The starting design is a nanobody that rests all three CDRs and a framework residue against the strands and neighbouring loops of its target, a cold-shock DNA-binding domain protein from the Bacteroidota/Chlorobiota group. All structures and binding outcomes here are computational estimates, and none has been measured.

Target sequence: MAARRGVVKWFDAKKGYGFIIHPEGGADIFVHYSQIISERRFKTLRTGQIVEFELHEGPKGLHARNVVPLDEVQRKAASGERTPRQQQSHSLSRS

Starting nanobody: DVQLQASGGGSVQAGGSLRLSCVASQNLGSDWILGWYRQVPGSQRERVALIAGGNTEYAGSVEGRFTISRDNAKNSIYLQMNNLKPEDSAVYYCRAMRRDDYWGQGTQVTVSS

Structure prediction before any mutation:
Amino acid sequence: MAARRGVVKWFDAKKGYGFIIHPEGGADIFVHYSQIISERRFKTLRTGQIVEFELHEGPKGLHARNVVPLDEVQRKAASGERTPRQQQSHSLSRS
Amino acid sequence: DVQLQASGGGSVQAGGSLRLSCVASQNLGSDWILGWYRQVPGSQRERVALIAGGNTEYAGSVEGRFTISRDNAKNSIYLQMNNLKPEDSAVYYCRAMRRDDYWGQGTQVTVSS
């Protein structure tokens, strides 16, 4: 339902699954590679990576859907685009 | 098997500061996720802060006031707690994670108004 932010505990790229540390202290949250939304061709996660995800409860316990690696997005946004904006900041006519 | 020993708790007036330390029995590499949790009697243990791979995450109630850090040379994890409030009173536990979880014994923090 609402997106949650969490930290990847571990992810086994060969087996295609891992776990996210519960953001509030609950049980570990299962994540399958098919739920990863990333610019990368090979869908994987790294230990300590920050992700946004939808938390769901199923018969086998907690699992994540629509997992977005937020670290990569935040890093790109923080670096901005190319530094030339100082000259016509702003606004440049393209996005 | 990793053993964690927490220290630095104590009593302080609201608005004060404390620094918690947690020493691990062995070197904790960059593939470990380290954190601080806290528990008030009768409640579940809650996450306070995590540090992993250069990233940190905080509970909303402590963001801007607490800072987690690590010193790999000393096998140590720290929690700097500033602008303390009575609701921060709890037993604080350090945690070290890879595939397995390890917990410290806890250190009491008491903040009086």
């Amino acid at each position: 339902m609402a997106a949650r932010r969490g930290v990847v505990k571990w992810f086994d790229a060969k087996k295609g699954y891992g776990f996210i540390i519960h953001p509030e202290g609950g049980a570990d949250i299962f994540v399958h590679y098919s739920q990863i939304i990333s610019e990368r061709r090979f869908k994987t996660l790294r230990t300590g990576q920050i992700v946004e995800f939808e938390l769901h409860e199923g018969p086998k316990g907690l699992h994540a859907r629509n997992v977005v690696p937020l670290d990569e997005v935040q890093r790109k946004a923080a670096s901005g685009e190319r530094t030339p904006r100082q000259q016509q900041s702003h606004s440049l006519s393209r996005s | 098997d990793v053993q964690l020993q927490a220290s630095g708790g104590g009593s302080v007036q609201a608005g004060g500061s404390l620094r918690l330390s947690c020493v691990a029995s062995q070197n904790l590499g960059s593939d470990w996720i380290l954190g601080w949790y806290r528990q008030v009697p009768g409640s579940q243990r809650e996450r306070v802060a995590l540090i992993a791979g250069g990233n940190t995450e905080y509970a909303g109630s402590v963001e801007g006031r607490f800072t987690i850090s690590r010193d790999n040379a000393k096998n140590s994890i720290y929690l700097q707690m500033n602008n303390l409030k009575p609701e921060d009173s709890a037993v604080y536990y350090c945690r070290a994670m890879r595939r397995d979880d390890y917990w410290g014994q806890g250190t009491q923090v008491t903040v009086s108004s």

Numbering runs sequentially along each chain, without an antibody scheme. The binder's Ile33, Leu50 and Met97 gather around target Ile21. In CDR2, Ala52, Asn55 and Glu57 cover the patch formed by target Arg5, Val7, Gly48 and Ile50. In CDR3, Arg99 and Asp101 form salt bridges with target Asp12 and Lys9, respectively. Framework Arg47 hydrogen-bonds to the backbone of target Pro23.

Mutant 1 changes binder Glu57 to Leu. The glutamate pairs with target Arg5 and lies against Val7 and Ile50. Predicted binding is far weaker than for the starting design, which remains the reference, the best design so far. No reliable pose emerges, so it is unclear whether the lost charge or leucine's shape is responsible.

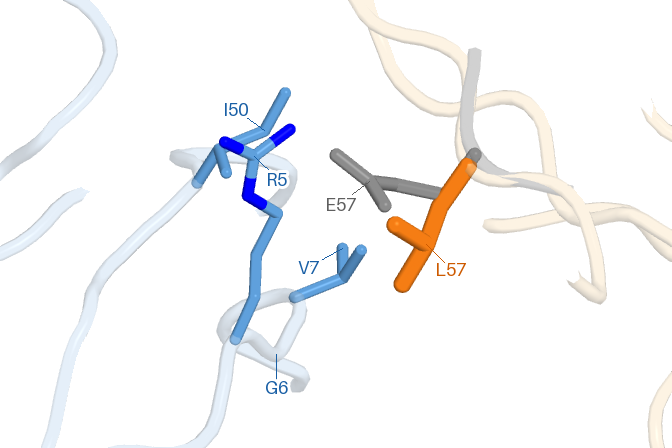
Glu57 to Leu is overlaid on the starting pose near target Arg5, Val7 and Ile50, with the old side chain gray, the new one orange and target residues blue. Throughout, dashed lines are the polar contacts of just the one model drawn; the description keeps to bonds found in a majority of the models.

Mutant 2 combines Ile33 to Val, Glu57 to Val and Arg98 to Asn. Ile33 touches target Lys9, Ile21 and Thr47, Glu57 pairs with target Arg5, and Arg98 grazes target Lys9 and Trp10. Predicted binding is stronger, and all three mutations enter the reference. Val33 keeps the Ile21 contact, Val57 sits against Val7 and Ile50, and Asn98 stays peripheral. The Arg5 salt bridge is evidently dispensable here. Compact valines may suit this hydrophobic surface, though no single mutation can take the credit.

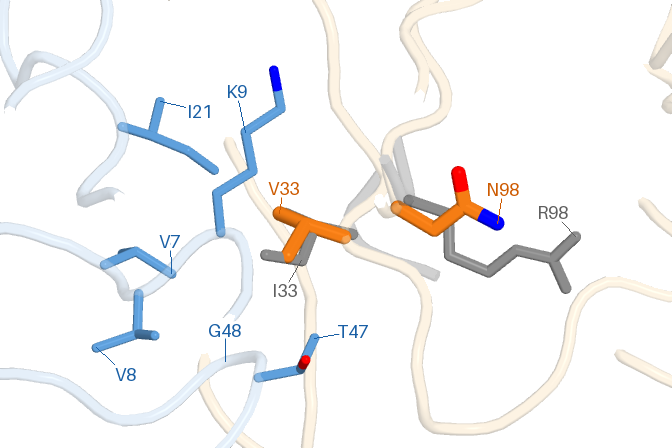
Ile33 to Val and Arg98 to Asn are shown with target Val7, Lys9, Ile21 and Thr47.

Mutant 3 pairs Ser30 to Asp with Arg99 to Tyr. Ser30, in CDR1, brushes target Thr47, while Arg99 lies against target Trp10 and bridges to Asp12. The mutant is far inferior by the score and cannot be placed with confidence. Tyrosine cannot supply the positive charge that Asp12 attracts, a plausible cause, although Asp30 may contribute.

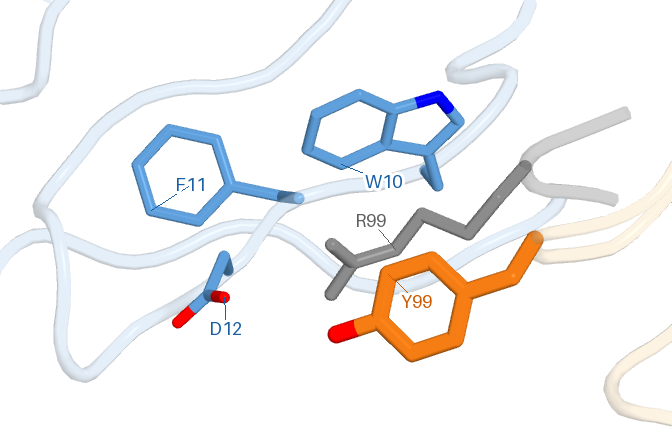
Arg99 to Tyr is shown beside target Trp10, Phe11 and Asp12.

Mutant 4 carries Asn98 to Arg and Arg99 to Gly in CDR3. Asn98 only skims target Lys9 and Trp10, whereas Arg99 engages Trp10 and Asp12. Predicted binding is much weaker, with no dependable pose. Since the starting design accommodates Arg98, suspicion falls on glycine, which removes the side chain and may loosen the loop.

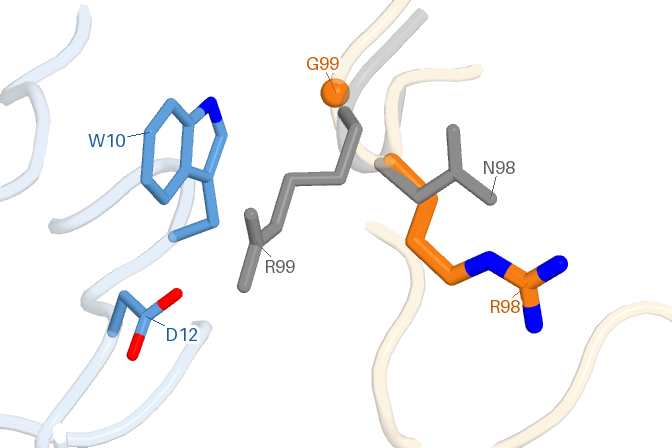
Arg99 to Gly and Asn98 to Arg are overlaid on the reference pose with target Trp10 and Asp12.

Mutant 5 changes only Asn98 to Phe, at the fringe of target Lys9 and Trp10. By the score it is far inferior, and its placement is uncertain. The faint contacts of Asn98 do not explain this; a bulky ring might disturb the conformation of CDR3.

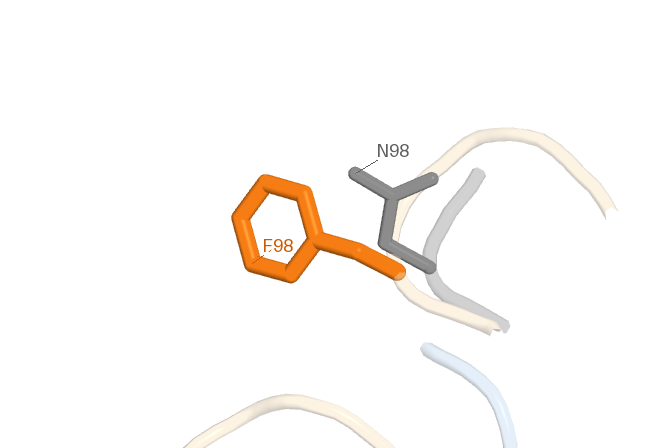
Asn98 to Phe is overlaid on the reference pose, with no target residue near enough to draw.

Mutant 6 changes Gly54 to Ser, at a CDR2 position with no persistent target contact. Predicted binding is stronger, so Ser54 joins the reference. Serine makes no persistent contact either. Any benefit may be indirect, perhaps through restraining the loop beside binder Asn55.

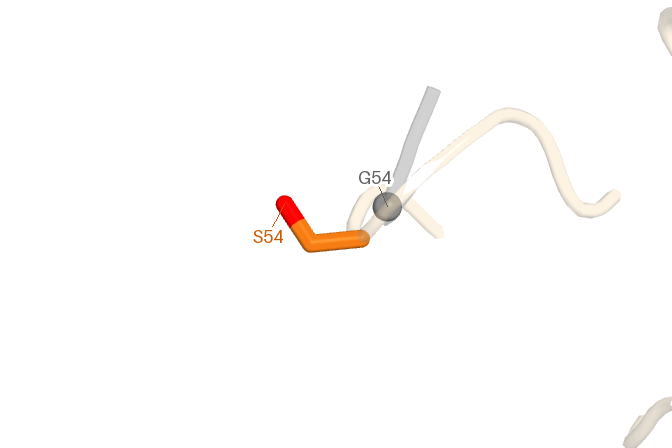
Gly54 to Ser is shown, with no target residue near enough to draw.

Mutant 7 changes Asn55 to Ile. The asparagine hydrogen-bonds to the backbone of target Gly48 and leans on Ile50. The result is far weaker predicted binding and no trustworthy pose. Isoleucine's side chain cannot hydrogen-bond, so this site probably needs the polar amide more than extra hydrophobic surface.

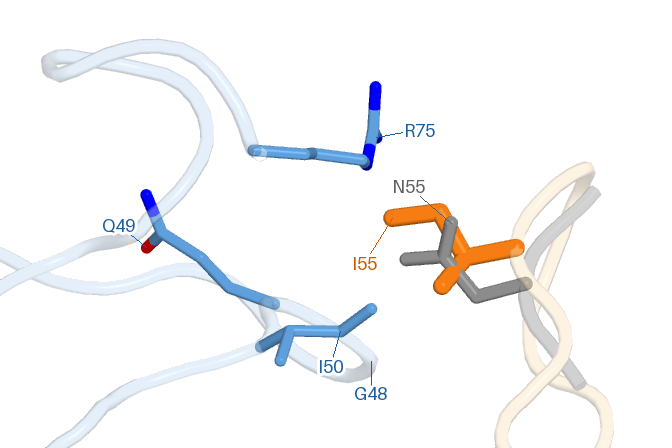
Asn55 to Ile is shown with target Gly48, Gln49, Ile50 and Arg75.

Mutant 8 brings together Arg95 to Tyr, Arg99 to Glu and Asp101 to Glu. Arg95 sits near the similarly charged target Lys9, and Arg99 holds target Trp10 and Asp12. Asp101 pairs with Lys9 but also lies near acidic target Asp28. This combination is far inferior by the score, and its pose is unresolved. Glu99 would face Asp12 with the same charge, a likely penalty, but the three effects cannot be separated.

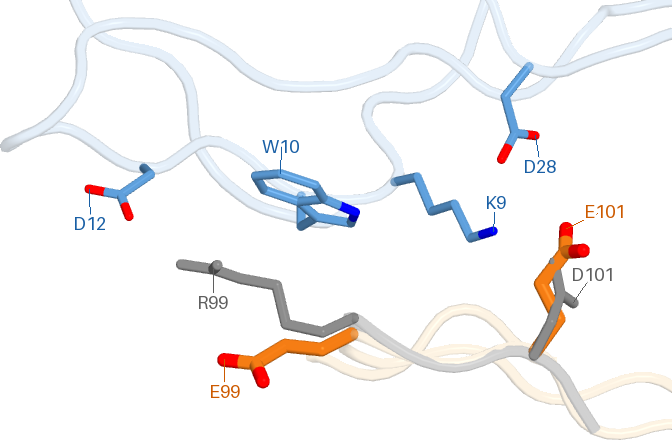
Arg99 to Glu and Asp101 to Glu are overlaid on the reference pose with target Lys9, Trp10, Asp12 and Asp28.

Mutant 9 has Val57 to Ile, Asn98 to Arg and Arg99 to Ile. In the reference, Val57 touches target Val7, Asn98 grazes target Lys9 and Trp10, and Arg99 meets Trp10 and Asp12. Predicted binding is much weaker, and the model settles on no clear arrangement. Losing the Asp12 salt bridge is again a plausible cause, which leaves Ile57 hard to judge.

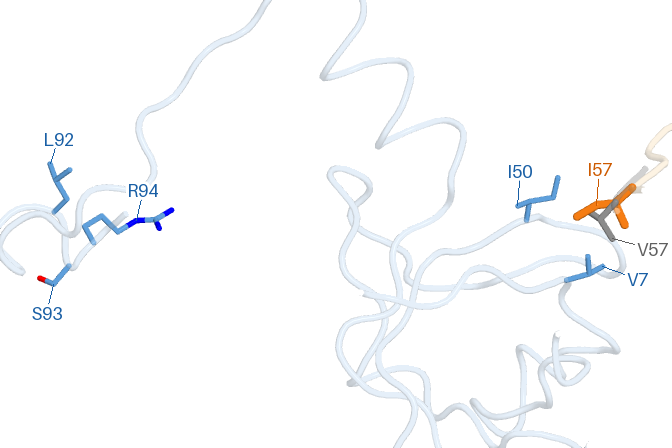
Val57 to Ile is shown with target Val7, Ile50 and Leu92 through Arg94.

Mutant 10 couples Val57 to Met with Asp101 to Ser. Val57 rests on target Val7, and Asp101 bridges to target Lys9 near Asp28. The pair is inferior by the score, so neither is kept. Met57 reaches across target Arg5, Gly6, Val7 and Ile50, but Ser101 hardly reaches Lys9. The lost salt bridge may outweigh the broader packing.

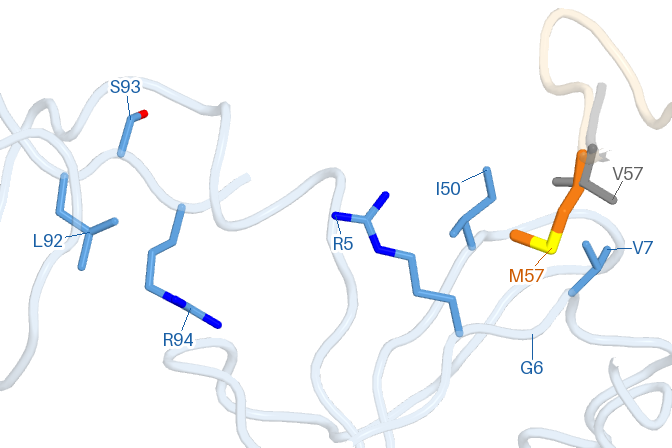
Val57 to Met is shown with target Arg5, Gly6, Val7 and Ile50.

Mutant 11 changes Val33 to Leu, where the valine nestles against target Val7 and Ile21. Predicted binding is far weaker, without a credible pose. Both valine and the original isoleucine branch at the beta carbon; leucine branches farther out and may fit this spot poorly despite being hydrophobic too.

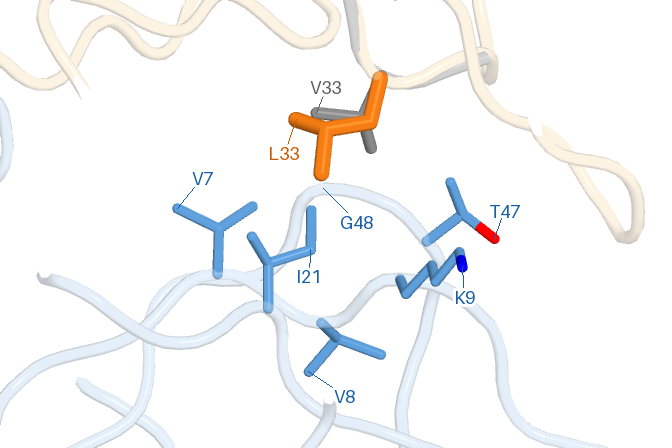
Val33 to Leu is overlaid on the reference pose with target Val7, Lys9, Ile21 and Thr47.

Mutant 12 changes Asp100 to His. This CDR3 aspartate has only glancing contact with target Lys9. Predicted binding is essentially unchanged, and the reference keeps Asp100. Histidine finds no lasting partner, suggesting that this position contributes little to the interface.

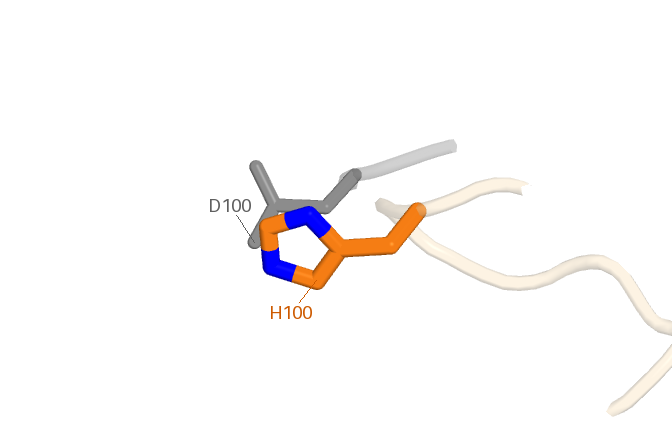
Asp100 to His is shown, with no target residue near enough to draw.

Mutant 13 combines Asp31 to Glu with Arg99 to Tyr. Asp31 just reaches target Thr47, and Arg99 contacts target Trp10 and Asp12. It is far inferior by the score, with no convincing placement. Tyr99 has now fared badly alongside two different CDR1 mutations, which points toward the loss of arginine without isolating it.

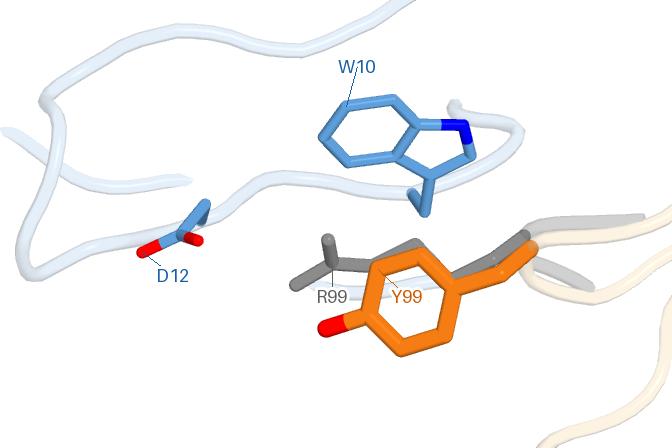
Arg99 to Tyr is overlaid on the reference pose with target Trp10 and Asp12.

Mutant 14 pairs Val57 to Met with Arg95 to Lys. Val57 touches target Val7, and Arg95 holds its positive charge near target Lys9. Predicted binding is stronger, and both mutations pass into the reference. The pose shifts: Met57 spans target Arg5, Gly6, Val7 and Ile50, Lys95 has no consistent target contact, and binder Arg47 gains packing against target Glu24. Broader coverage by flexible methionine and reduced repulsion may both help. Unlike mutant 10, this one also retains the Asp101 salt bridge.

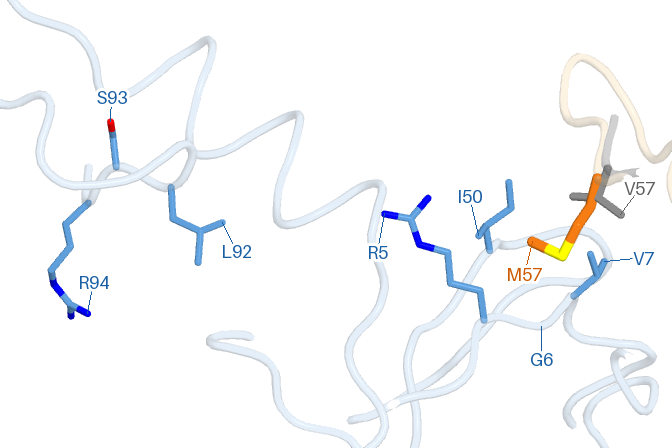
Val57 to Met is shown with target Arg5, Gly6, Val7 and Ile50.

Mutant 15 carries Ser30 to Lys, Asn98 to Arg and Arg99 to Thr. Ser30 skims target Thr47, Asn98 skims target Lys9 and Trp10, and Arg99 engages Trp10 and Asp12. Against the new reference, predicted binding is far weaker. Lys30 and Arg98 remain marginal, while Thr99 keeps the Trp10 contact but loses the salt bridge. Binder Arg47 also stops packing against target Glu24. Touching Trp10 without pairing with Asp12 appears insufficient.

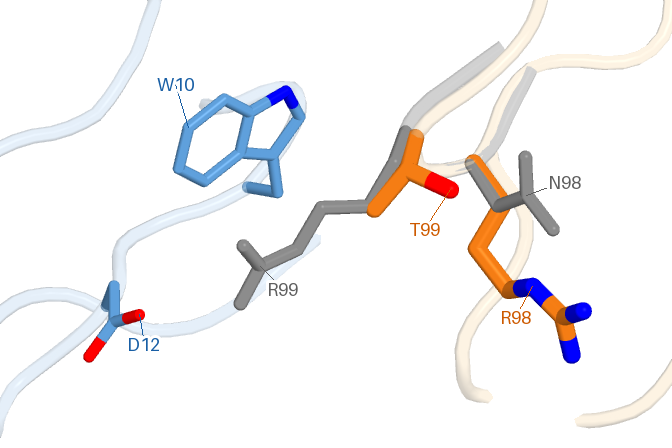
Arg99 to Thr and Asn98 to Arg are shown with target Trp10 and Asp12.

Mutant 16 combines Asn55 to Ser, Met57 to Tyr and Met97 to Gln. Asn55 bonds to target Gly48 and touches Ile50, Met57 covers target Arg5 through Val7 and Ile50, and Met97 lies on target Lys9 and Ile21. By the score the mutant is far inferior. Ser55 loses the hydrogen bond, Tyr57 touches only Val7, and Gln97 keeps methionine's partners. Elsewhere, binder Val33 leaves target Val7, and binder Arg47 loses its packing and backbone hydrogen bond with target Glu24. A shorter polar group and a rigid ring may together unseat CDR2, though Gln97 could also contribute.

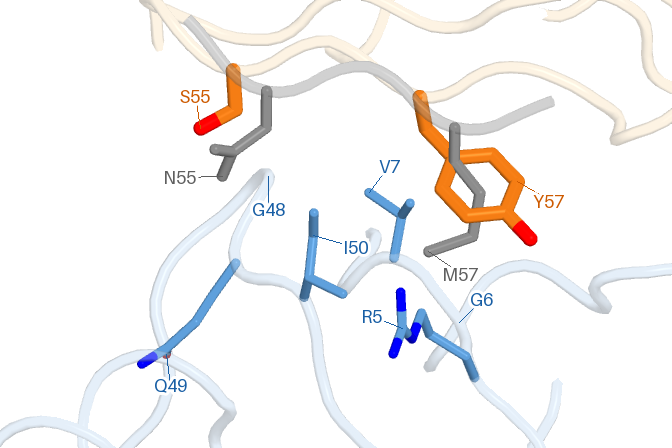
Met57 to Tyr and Asn55 to Ser are shown with target Arg5, Val7, Gly48 and Ile50.

The best design overall is mutant 14, carrying Ile33 to Val, Gly54 to Ser, Glu57 to Met, Arg95 to Lys and Arg98 to Asn. Its predicted binding is far stronger than the starting design's, and its interface is modelled with confidence.

Final nanobody: DVQLQASGGGSVQAGGSLRLSCVASQNLGSDWVLGWYRQVPGSQRERVALIAGSNTMYAGSVEGRFTISRDNAKNSIYLQMNNLKPEDSAVYYCKAMNRDDYWGQGTQVTVSS

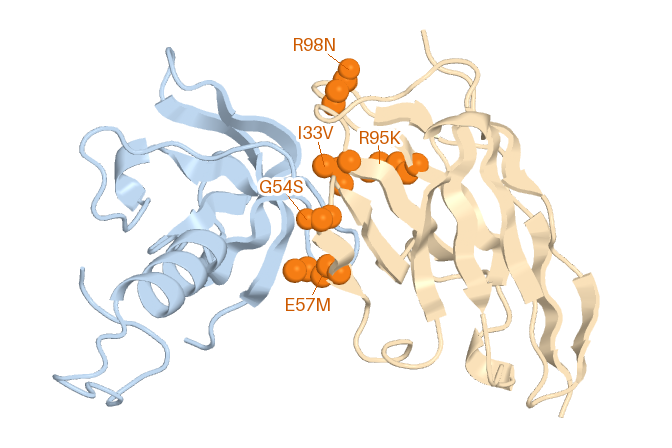
The whole final complex shows the target in pale blue, the binder in pale orange and side chains that differ from the start as orange spheres.

For this target, the predictions favor a closely fitted hydrophobic centre: binder Val33, Leu50 and Met97 around target Ile21, and flexible Met57 across target Val7 and Ile50. Around it, they favor Asn55 and Arg47 hydrogen-bonding to the target backbone, positive Arg99 against target Trp10 and Asp12, and negative Asp101 against target Lys9. The case for those two charges rests on combined mutations, and Arg47 and Leu50 are never varied. Ser54 and Lys95 accompany gains without direct contact. The changes to avoid are leucine at binder position 33 or 57, phenylalanine at 98, and replacements that give up the hydrogen bond at 55 or the salt bridges at 99 and 101.